Side-chain changes in a minibinder against a bacterial cupin domain-containing protein

The site on this bacterial cupin domain-containing protein posed a mixed chemical problem. Its strands presented aromatic and aliphatic side chains, while the adjoining loops offered prolines, backbone amides and charges of both signs. A binder had to cover the greasy surfaces while replacing the hydrogen bonds that polar groups would otherwise make with water.

Target sequence: MSTEFSKGKVAIVGQSEDLNWFNTLPGEQMAIRVHSRDVGGAFTIIEVRVPPFIGPPLHYHEEREEIFEVLEGRFRFHCAGEEFEVTPGRSVVVPRNSVHGWVNLGPEAARLLFTFVSLINHSKQMKR

Starting minibinder, 74 residues: MKLYVVKPDDGSFEDPNGNEYWLGDYQNSEGFYTVDDLQETIDRAEESDDEDFKDFMLDMFSDMRVIVPDNLEL

Predicted starting complex, target first:
Amino acid sequence: MSTEFSKGKVAIVGQSEDLNWFNTLPGEQMAIRVHSRDVGGAFTIIEVRVPPFIGPPLHYHEEREEIFEVLEGRFRFHCAGEEFEVTPGRSVVVPRNSVHGWVNLGPEAARLLFTFVSLINHSKQMKR
Amino acid sequence: MKLYVVKPDDGSFEDPNGNEYWLGDYQNSEGFYTVDDLQETIDRAEESDDEDFKDFMLDMFSDMRVIVPDNLEL
Repeated sequence: MSTEFSKGKVAIVGQSEDLNWFNTLPGEQMAIRVHSRDVGGAFTIIEVRVPPFIGPPLHYHEEREEIFEVLEGRFRFHCAGEEFEVTPGRSVVVPRNSVHGWVNLGPEAARLLFTFVSLINHSKQMKR
Repeated sequence: MKLYVVKPDDGSFEDPNGNEYWLGDYQNSEGFYTVDDLQETIDRAEESDDEDFKDFMLDMFSDMRVIVPDNLEL
């Protein structure tokens, strides 16, 4: 019996098959590949299926970083006053408190890997 | 849970990191989900029996701040 999968040298393998897909925004689906409960609350890794020509409004997160990797398709990202195109093989890291957004440039549905994570201030959190 | 919406009063916004954005150039682009779309998803997550859907969506949305320009001026 193991109470902590990641303890020691044991790897955690994210799910890629038999995922539980849920419908989120209109036409959008998500499935969790790595649950936060399996990594001590540190992060969640999610696959997102995004319909063409749409994305979230501009927003930021107060206490989380976001890591994006495009699995399939082509996206326009806007972050910190810059716009850039992201295709498979590139990663985007959005700092907390930075306004951003992204759009599937189409013409087909796309796939995005999304890590929702808190990386902040280990040295400060460890101070007494 | 109610989505946290930030409504700047002049078409520009300075995020907490000090970066300034000209919102008119962005918000009038086609292809963005609405505040209502996000809120409906929150409401469905709150009522869901799917604990993964519920827990993740509520965690993400509780930390999210959505920027919506004042609809009086753009």

All structures and effects on binding were computed with a model rather than measured. Each mutant was made from, and compared with, the best design up to that point, called the parent sequence. Mutated residues always belong to the binder, and the residues they touch belong to the target.

In p.Leu38Phe + p.Asp52Asn, the original leucine in helix 2 lay against target Leu25 and Pro57, while the aspartate in helix 3 touched Ile32, hydrogen-bonded to His35 and formed a salt bridge with Arg37. The mutant scored about level with the parent sequence and was not kept. Phe38 added Pro56, and Asn52 hydrogen-bonded to His35 and Arg37, suggesting that a neutral amide could stand in for the charge.

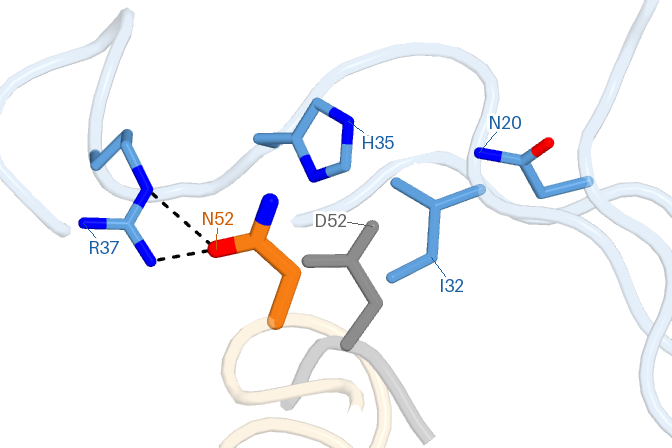
Binder p.Asp52Asn, old side chain in gray and new in orange, with target Asn20, Ile32, His35 and Arg37 in blue. In every panel, a dashed line is a polar contact in that particular model; only those that persist from model to model count as bonds in the text.

The mutant p.Tyr26Trp + p.Phe32His replaced a helix 1 tyrosine resting on target Leu58 and His78 and a loop phenylalanine that grazed Ile54 through Pro57. It was predicted to bind more tightly and became the parent sequence. Trp26 kept the tyrosine's partners and also reached Arg76, Glu83, Gly101, Trp102 and Val103, while His32 settled against Pro57. The broader indole may have helped, but the contributions of the two mutations were not separated.

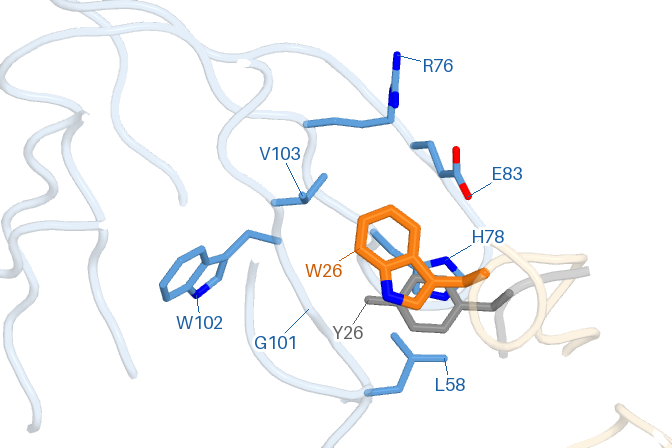
Binder p.Tyr26Trp with target Leu58, Arg76, His78, Glu83 and Val103.

With p.Pro8Ala + p.Trp26Tyr, a loop proline lacking any lasting target contact was changed, and the tryptophan lying across Leu58, His78 and their neighbors reverted to tyrosine. Predicted binding hardly moved, so Trp26 stayed. Tyr26 lost Arg76 and Glu83 but hydrogen-bonded to the backbones of Pro56 and Trp102. Either ring apparently served when binder His32 was present, which cautioned against crediting tryptophan alone for the earlier gain.

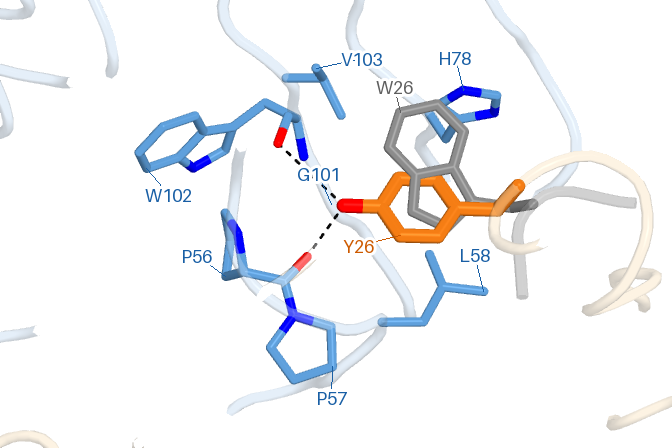
Binder p.Trp26Tyr with target Pro56, Leu58, His78 and Trp102.

Two valines were enlarged in p.Val6Ile + p.Val66Leu, one in a loop that brushed target Tyr60 and one in strand 3 against Pro57. The mutant scored much like the parent sequence, which was retained. Ile6 made fuller contact with Tyr60 and Leu66 remained on Pro57, so the extra carbon seemed to fit without adding much.

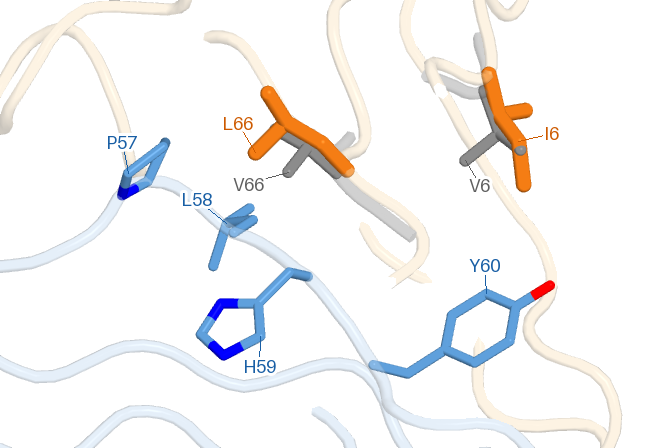
Binder p.Val6Ile + p.Val66Leu with target Pro57, Leu58, His59 and Tyr60.

In p.Asp15Gln + p.Phe56Val, the strand 1 aspartate had only skimmed target Asn97, whereas the helix 3 phenylalanine had sat among Thr44, Ile46, Phe114 and Phe116. The pair was predicted to impair binding and was dropped. Gln15 touched Val99 and hydrogen-bonded to its backbone, but Val56 reached only Ile32. Valine was probably too short to cover the hydrophobic strand surface that the ring had occupied.

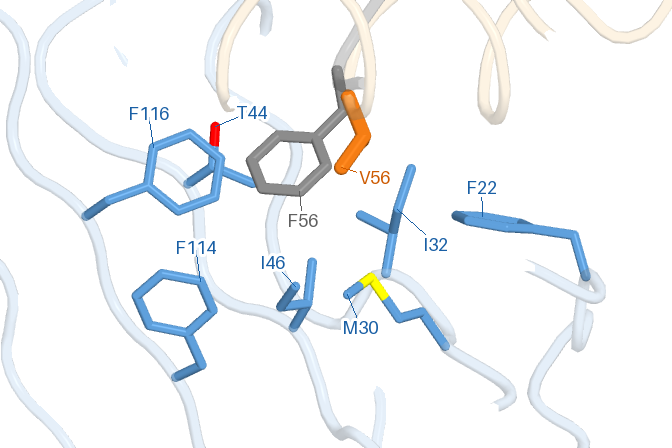
Binder p.Phe56Val with target Ile32, Thr44, Ile46, Phe114 and Phe116.

The mutations p.Val6Gln + p.Tyr21Leu altered the valine at the edge of target Tyr60 and a strand 2 tyrosine that touched Ala80 and Val99 and hydrogen-bonded to the latter's backbone. Binding was predicted to stay about the same, and neither was adopted. Gln6 remained peripheral and Leu21 kept only the packing against Val99, implying that the tyrosine's hydrogen bond was dispensable.

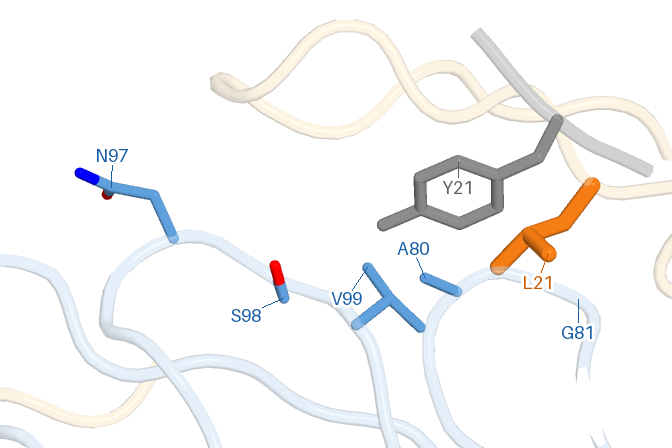
Binder p.Tyr21Leu with target Ala80, Gly81 and Val99.

For p.Gly31Arg + p.Leu38Met, the original contacts were a main-chain hydrogen bond between the loop glycine and target Gly55, and the leucine's packing on Leu25 and Pro57. This mutant scored on a par with the parent sequence and was set aside. Arg31 lost the hydrogen bond but lay against Ile54, perhaps in compensation. Met38 preserved the leucine's contacts, as a flexible hydrophobic side chain often can.

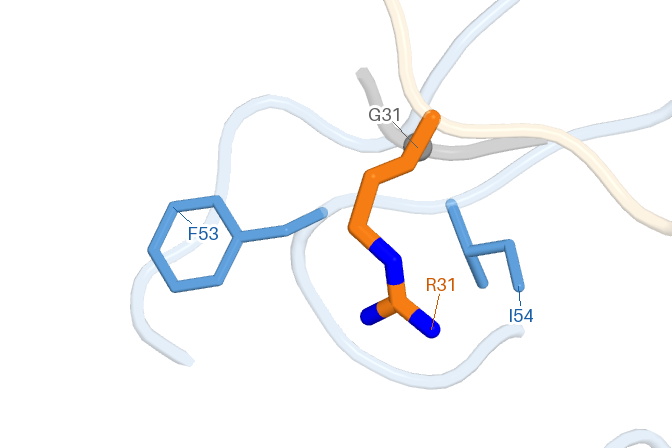
Binder p.Gly31Arg with target Phe53 and Ile54.

In p.Gln27Glu + p.Tyr33Ile, the helix 1 glutamine had scarcely met target Leu58. The loop tyrosine had covered Leu25, Pro26, Ile54 and Gly55, hydrogen-bonding to the Pro26 backbone and, through its own main chain, to Gly55. The mutant was predicted to bind more weakly and was discarded. Glu27 found no stable partner. Ile33 retained hydrophobic contacts but neither hydrogen bond, and binder Gly31 also released Gly55, suggesting a less well seated loop.

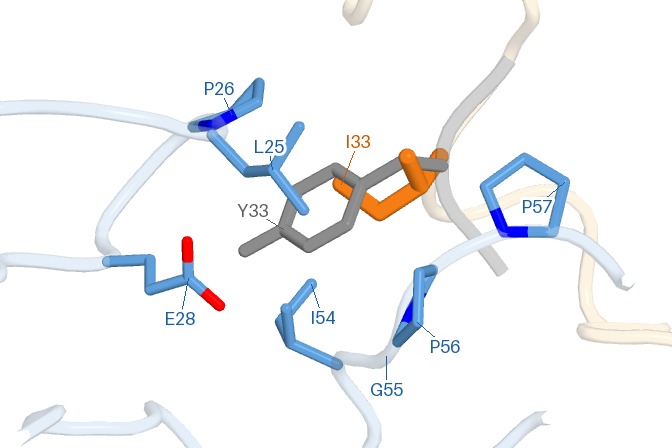
Binder p.Tyr33Ile with target Leu25, Pro26, Ile54, Gly55 and Pro57.

Two helical aspartates were replaced in p.Asp37Pro + p.Asp59Met, the first adjoining target Pro26 and the second salt-bridged to Arg64. The mutant scored far below the parent sequence and was not kept. Pro37 still touched Pro26, and Met59 lay against Arg64 and Phe116 with no charge to pair. The lost salt bridge, strain from a proline in helix 2, or both could have caused the large drop.

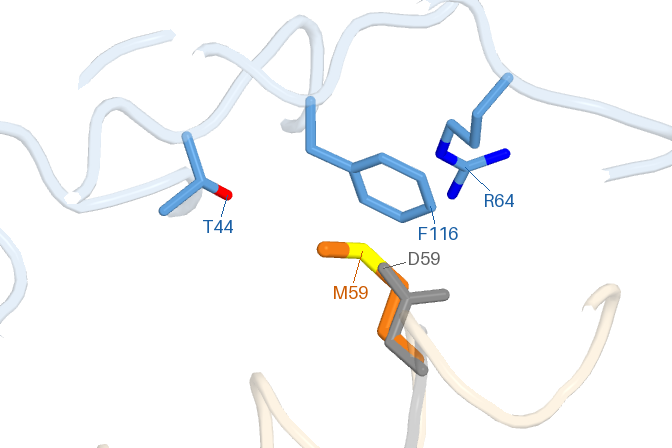
Binder p.Asp59Met with target Thr44, Arg64 and Phe116.

The mutant p.Leu23Met + p.Asp52Gly changed a helix 1 leucine on target Leu58 and the aspartate that engaged Ile32, His35 and Arg37. Little change in binding was predicted, and the parent sequence stood. Met23 stayed on Leu58, while Gly52 made only glancing contact. As with asparagine at this position, the salt bridge to Arg37 appeared to contribute little.

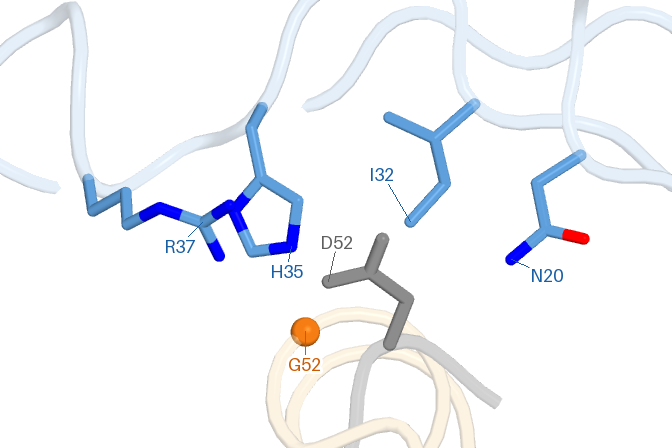
Binder p.Asp52Gly with target Asn20, Ile32, His35 and Arg37.

In p.Leu23Gln + p.Tyr33Met, the leucine on target Leu58 was exchanged along with the tyrosine that bridged Pro26 and Gly55. Weaker binding was predicted, and the mutant was dropped. Gln23 lost steady contact with the target. Met33 touched Leu25, Glu28 and Ile54 through Pro56, but made neither of the tyrosine's hydrogen bonds. Together with the isoleucine result, this suggested that hydrophobicity alone was insufficient at position 33, though both mutants carried a second mutation.

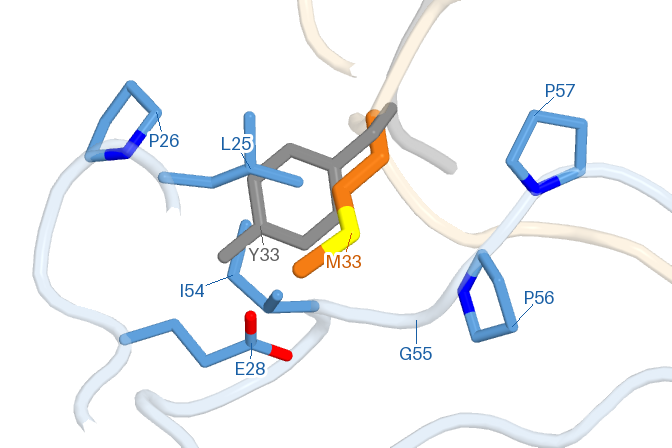
Binder p.Tyr33Met with target Leu25, Pro26, Glu28, Ile54 and Gly55.

The pair p.Leu38Arg + p.Phe53Trp replaced the leucine on target Leu25 and Pro57 and a helix 3 phenylalanine on Phe22 and Thr24. It was predicted to impair binding severely and was discarded. Arg38 held no lasting contact, Trp53 additionally reached Met30 and Ile32, and the binder shifted, with its Phe13 and Pro16 leaving target Tyr60. A charge in a hydrophobic position or the wedging of a larger ring might have displaced it.

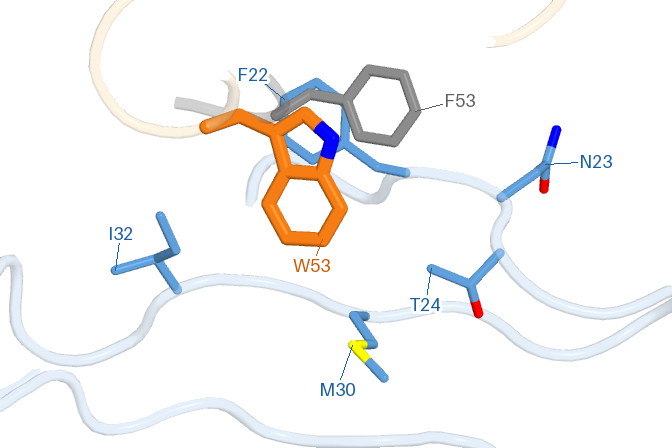
Binder p.Phe53Trp with target Phe22, Thr24, Met30 and Ile32.

In p.Asp37Gln + p.Asp63Glu, the first aspartate had rested on target Pro26. The second, in a loop, had nestled against His61, Glu62 and Glu63 and hydrogen-bonded to the backbone from Glu62 to Arg64. The mutant scored below the parent sequence, which remained in place. Gln37 kept Pro26, but the new glutamate engaged only target Glu63. Its extra methylene probably put the carboxylate out of register with the backbone amides.

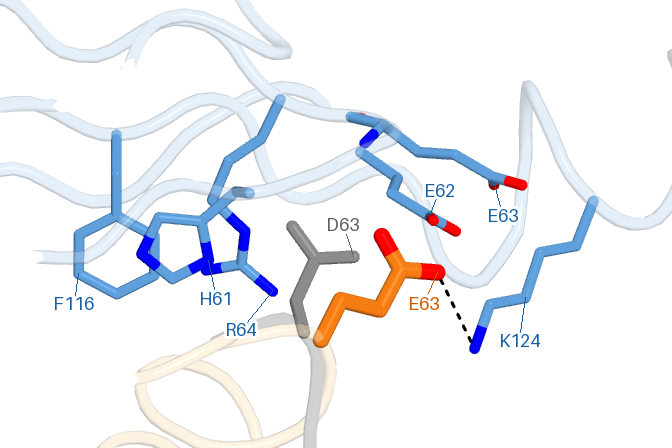
Binder p.Asp63Glu with target His61, Glu62, Glu63 and Arg64.

The mutations p.Pro16Leu + p.Val66Ile affected a loop proline touching target Tyr60 and Asn97 and the strand 3 valine on Pro57. They were predicted to impair binding and were not carried forward. Leu16 retained Asn97 but lost Tyr60, while Ile66 matched the valine's contact. Losing the proline's packing and backbone restraint was a plausible cause, although a poor fit of isoleucine could not be excluded.

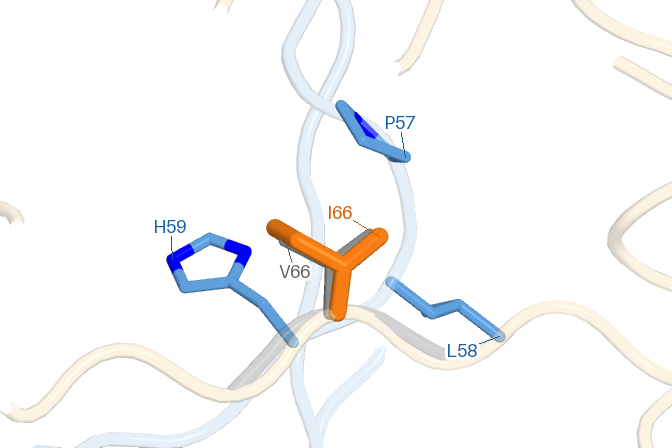
Binder p.Val66Ile with target Pro57, Leu58 and His59.

In p.Tyr21Val + p.Gln27Tyr, the tyrosine had contacted target Ala80 and Val99, and the glutamine had just brushed Leu58. This mutant scored above the parent sequence and replaced it. Val21 touched His78 and Val99, while Tyr27 lay on Pro57 and Leu58 and hydrogen-bonded to the Leu58 backbone. Combining ring packing with a hydrogen bond at a little-used position may have explained the gain, but neither mutation was tested alone.

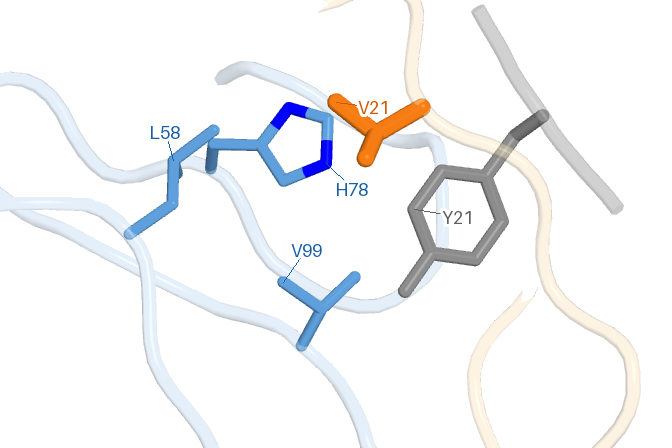
Binder p.Tyr21Val with target Leu58, His78 and Val99, the old binder superimposed on the new pose.

The mutant p.Asn17Phe + p.Arg65Tyr replaced a loop asparagine that touched target Asn97 and hydrogen-bonded to Ser98 and the Arg96 backbone, and a strand 3 arginine that lay along Tyr60 and salt-bridged to Glu62. It was predicted to bind more weakly than the new parent sequence and was dropped. Phe17 kept only Asn97. Tyr65 preserved the main-chain pairing with Tyr60 but offered Glu62 a neutral hydrogen bond. The rings apparently did not repay the lost polar interactions.

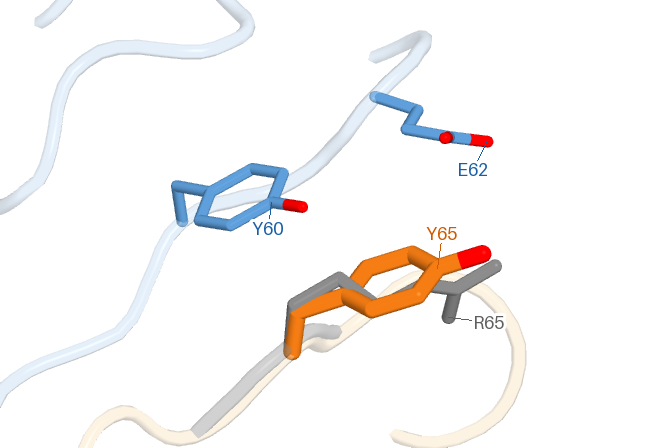
Binder p.Arg65Tyr with target Tyr60 and Glu62.

For p.Asp50Phe + p.Asp59Glu, the loop aspartate had hydrogen-bonded to target Asn20 and touched Phe22, and the helical one had paired with Arg64. Predicted binding was essentially unchanged, and the parent sequence was retained. Phe50 rested on Asn20 and Phe22, while Glu59 kept the salt bridge and added Phe116. Set beside the methionine mutant, this hinted that charge mattered more than length at position 59.

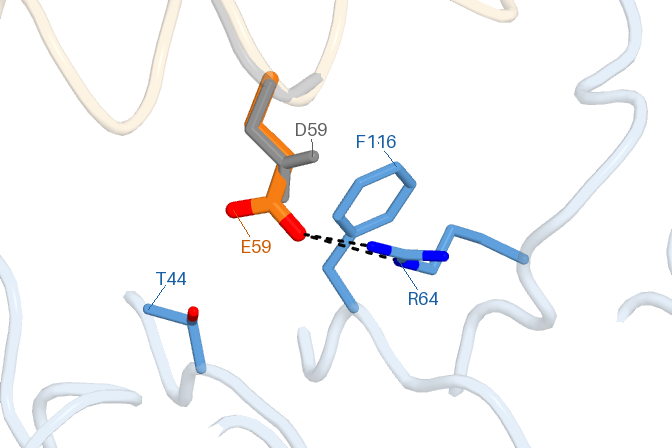
Binder p.Asp59Glu with target Thr44, Arg64 and Phe116.

In p.Phe13Ser + p.Asp63Ser, serines replaced a strand 1 phenylalanine on target Tyr60 and the aspartate hydrogen-bonded along His61 through Arg64. The mutant scored below the parent sequence and was set aside. Ser13 made no persistent contact. Ser63 kept the His61 bond and the main-chain pairing with Glu62 but lost the other backbone hydrogen bonds. Either the missing ring or the missing carboxylate could have been responsible.

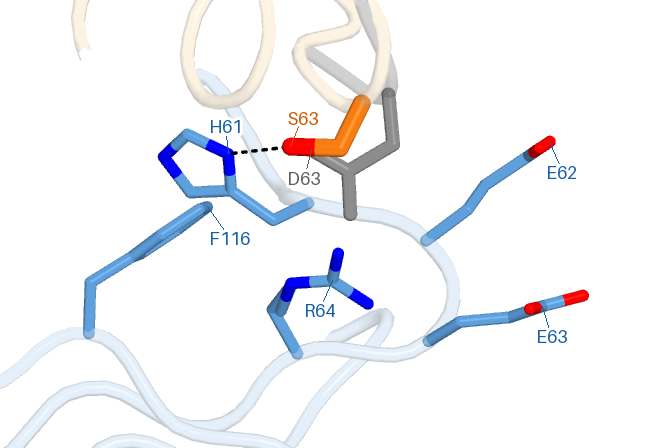
Binder p.Asp63Ser with target His61, Glu62, Glu63 and Arg64.

The pair p.Leu23Trp + p.Asp63Tyr changed a leucine that by then only grazed target Leu58, together with the same loop-binding aspartate. It was predicted to impair binding and was not adopted. Trp23 remained marginal. Tyr63 lay over Glu62, Glu63 and Arg64, but its only hydrogen bond was the main-chain one to Glu62, suggesting that packing was a poor substitute for the carboxylate.

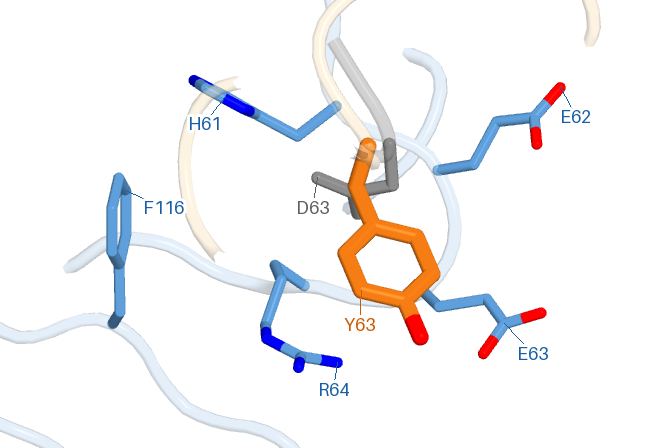
Binder p.Asp63Tyr with target His61, Glu62, Glu63 and Arg64.

The best design overall carried p.Tyr21Val + p.Tyr26Trp + p.Gln27Tyr + p.Phe32His. It scored far above the starting design, and its interface was predicted with confidence.

Final sequence: MKLYVVKPDDGSFEDPNGNEVWLGDWYNSEGHYTVDDLQETIDRAEESDDEDFKDFMLDMFSDMRVIVPDNLEL

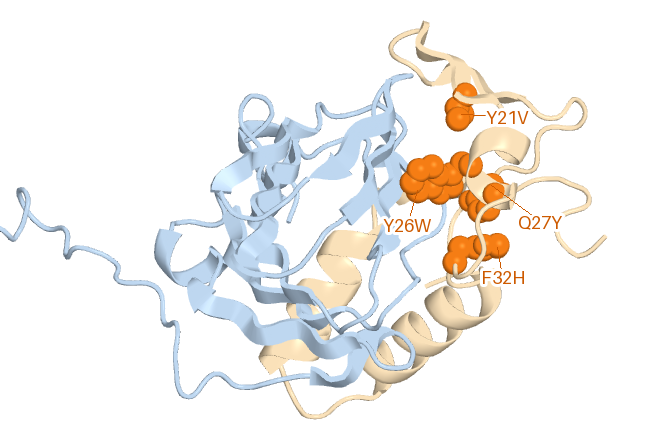
The whole final complex, with the target in pale blue, the binder in pale orange and side chains that differ from the start as orange spheres.

The predictions favored a binder that laid rings on the target's hydrophobic surfaces and satisfied the backbone of its loops, although the pairing of mutations left each assignment an inference. In the binder, they favored tryptophan or tyrosine at 26 over target Leu58 and His78, with histidine at 32, and tyrosine at 27 against target Pro57 and Leu58, with valine at 21. Binder Tyr33 appeared to tie target Pro26 to Gly55, binder Phe56 covered the patch around target Phe114 and Phe116, and position 38 accepted leucine, methionine or phenylalanine. The preferred polar residues were aspartate specifically at 63, for the target backbone from Glu62 to Arg64, and either acid at 59, for target Arg64.

The predictions argued against shrinking binder Phe56, replacing Tyr33 with a purely hydrophobic residue or resizing Asp63, and they gave reason to keep Phe13, Pro16, Asn17 and Arg65. The largest predicted losses came with proline at 37 plus methionine at 59, and with arginine at 38 plus tryptophan at 53. Binder positions 6, 8, 31, 50 and 52 tolerated the substitutions tried and seemed the safest places to vary.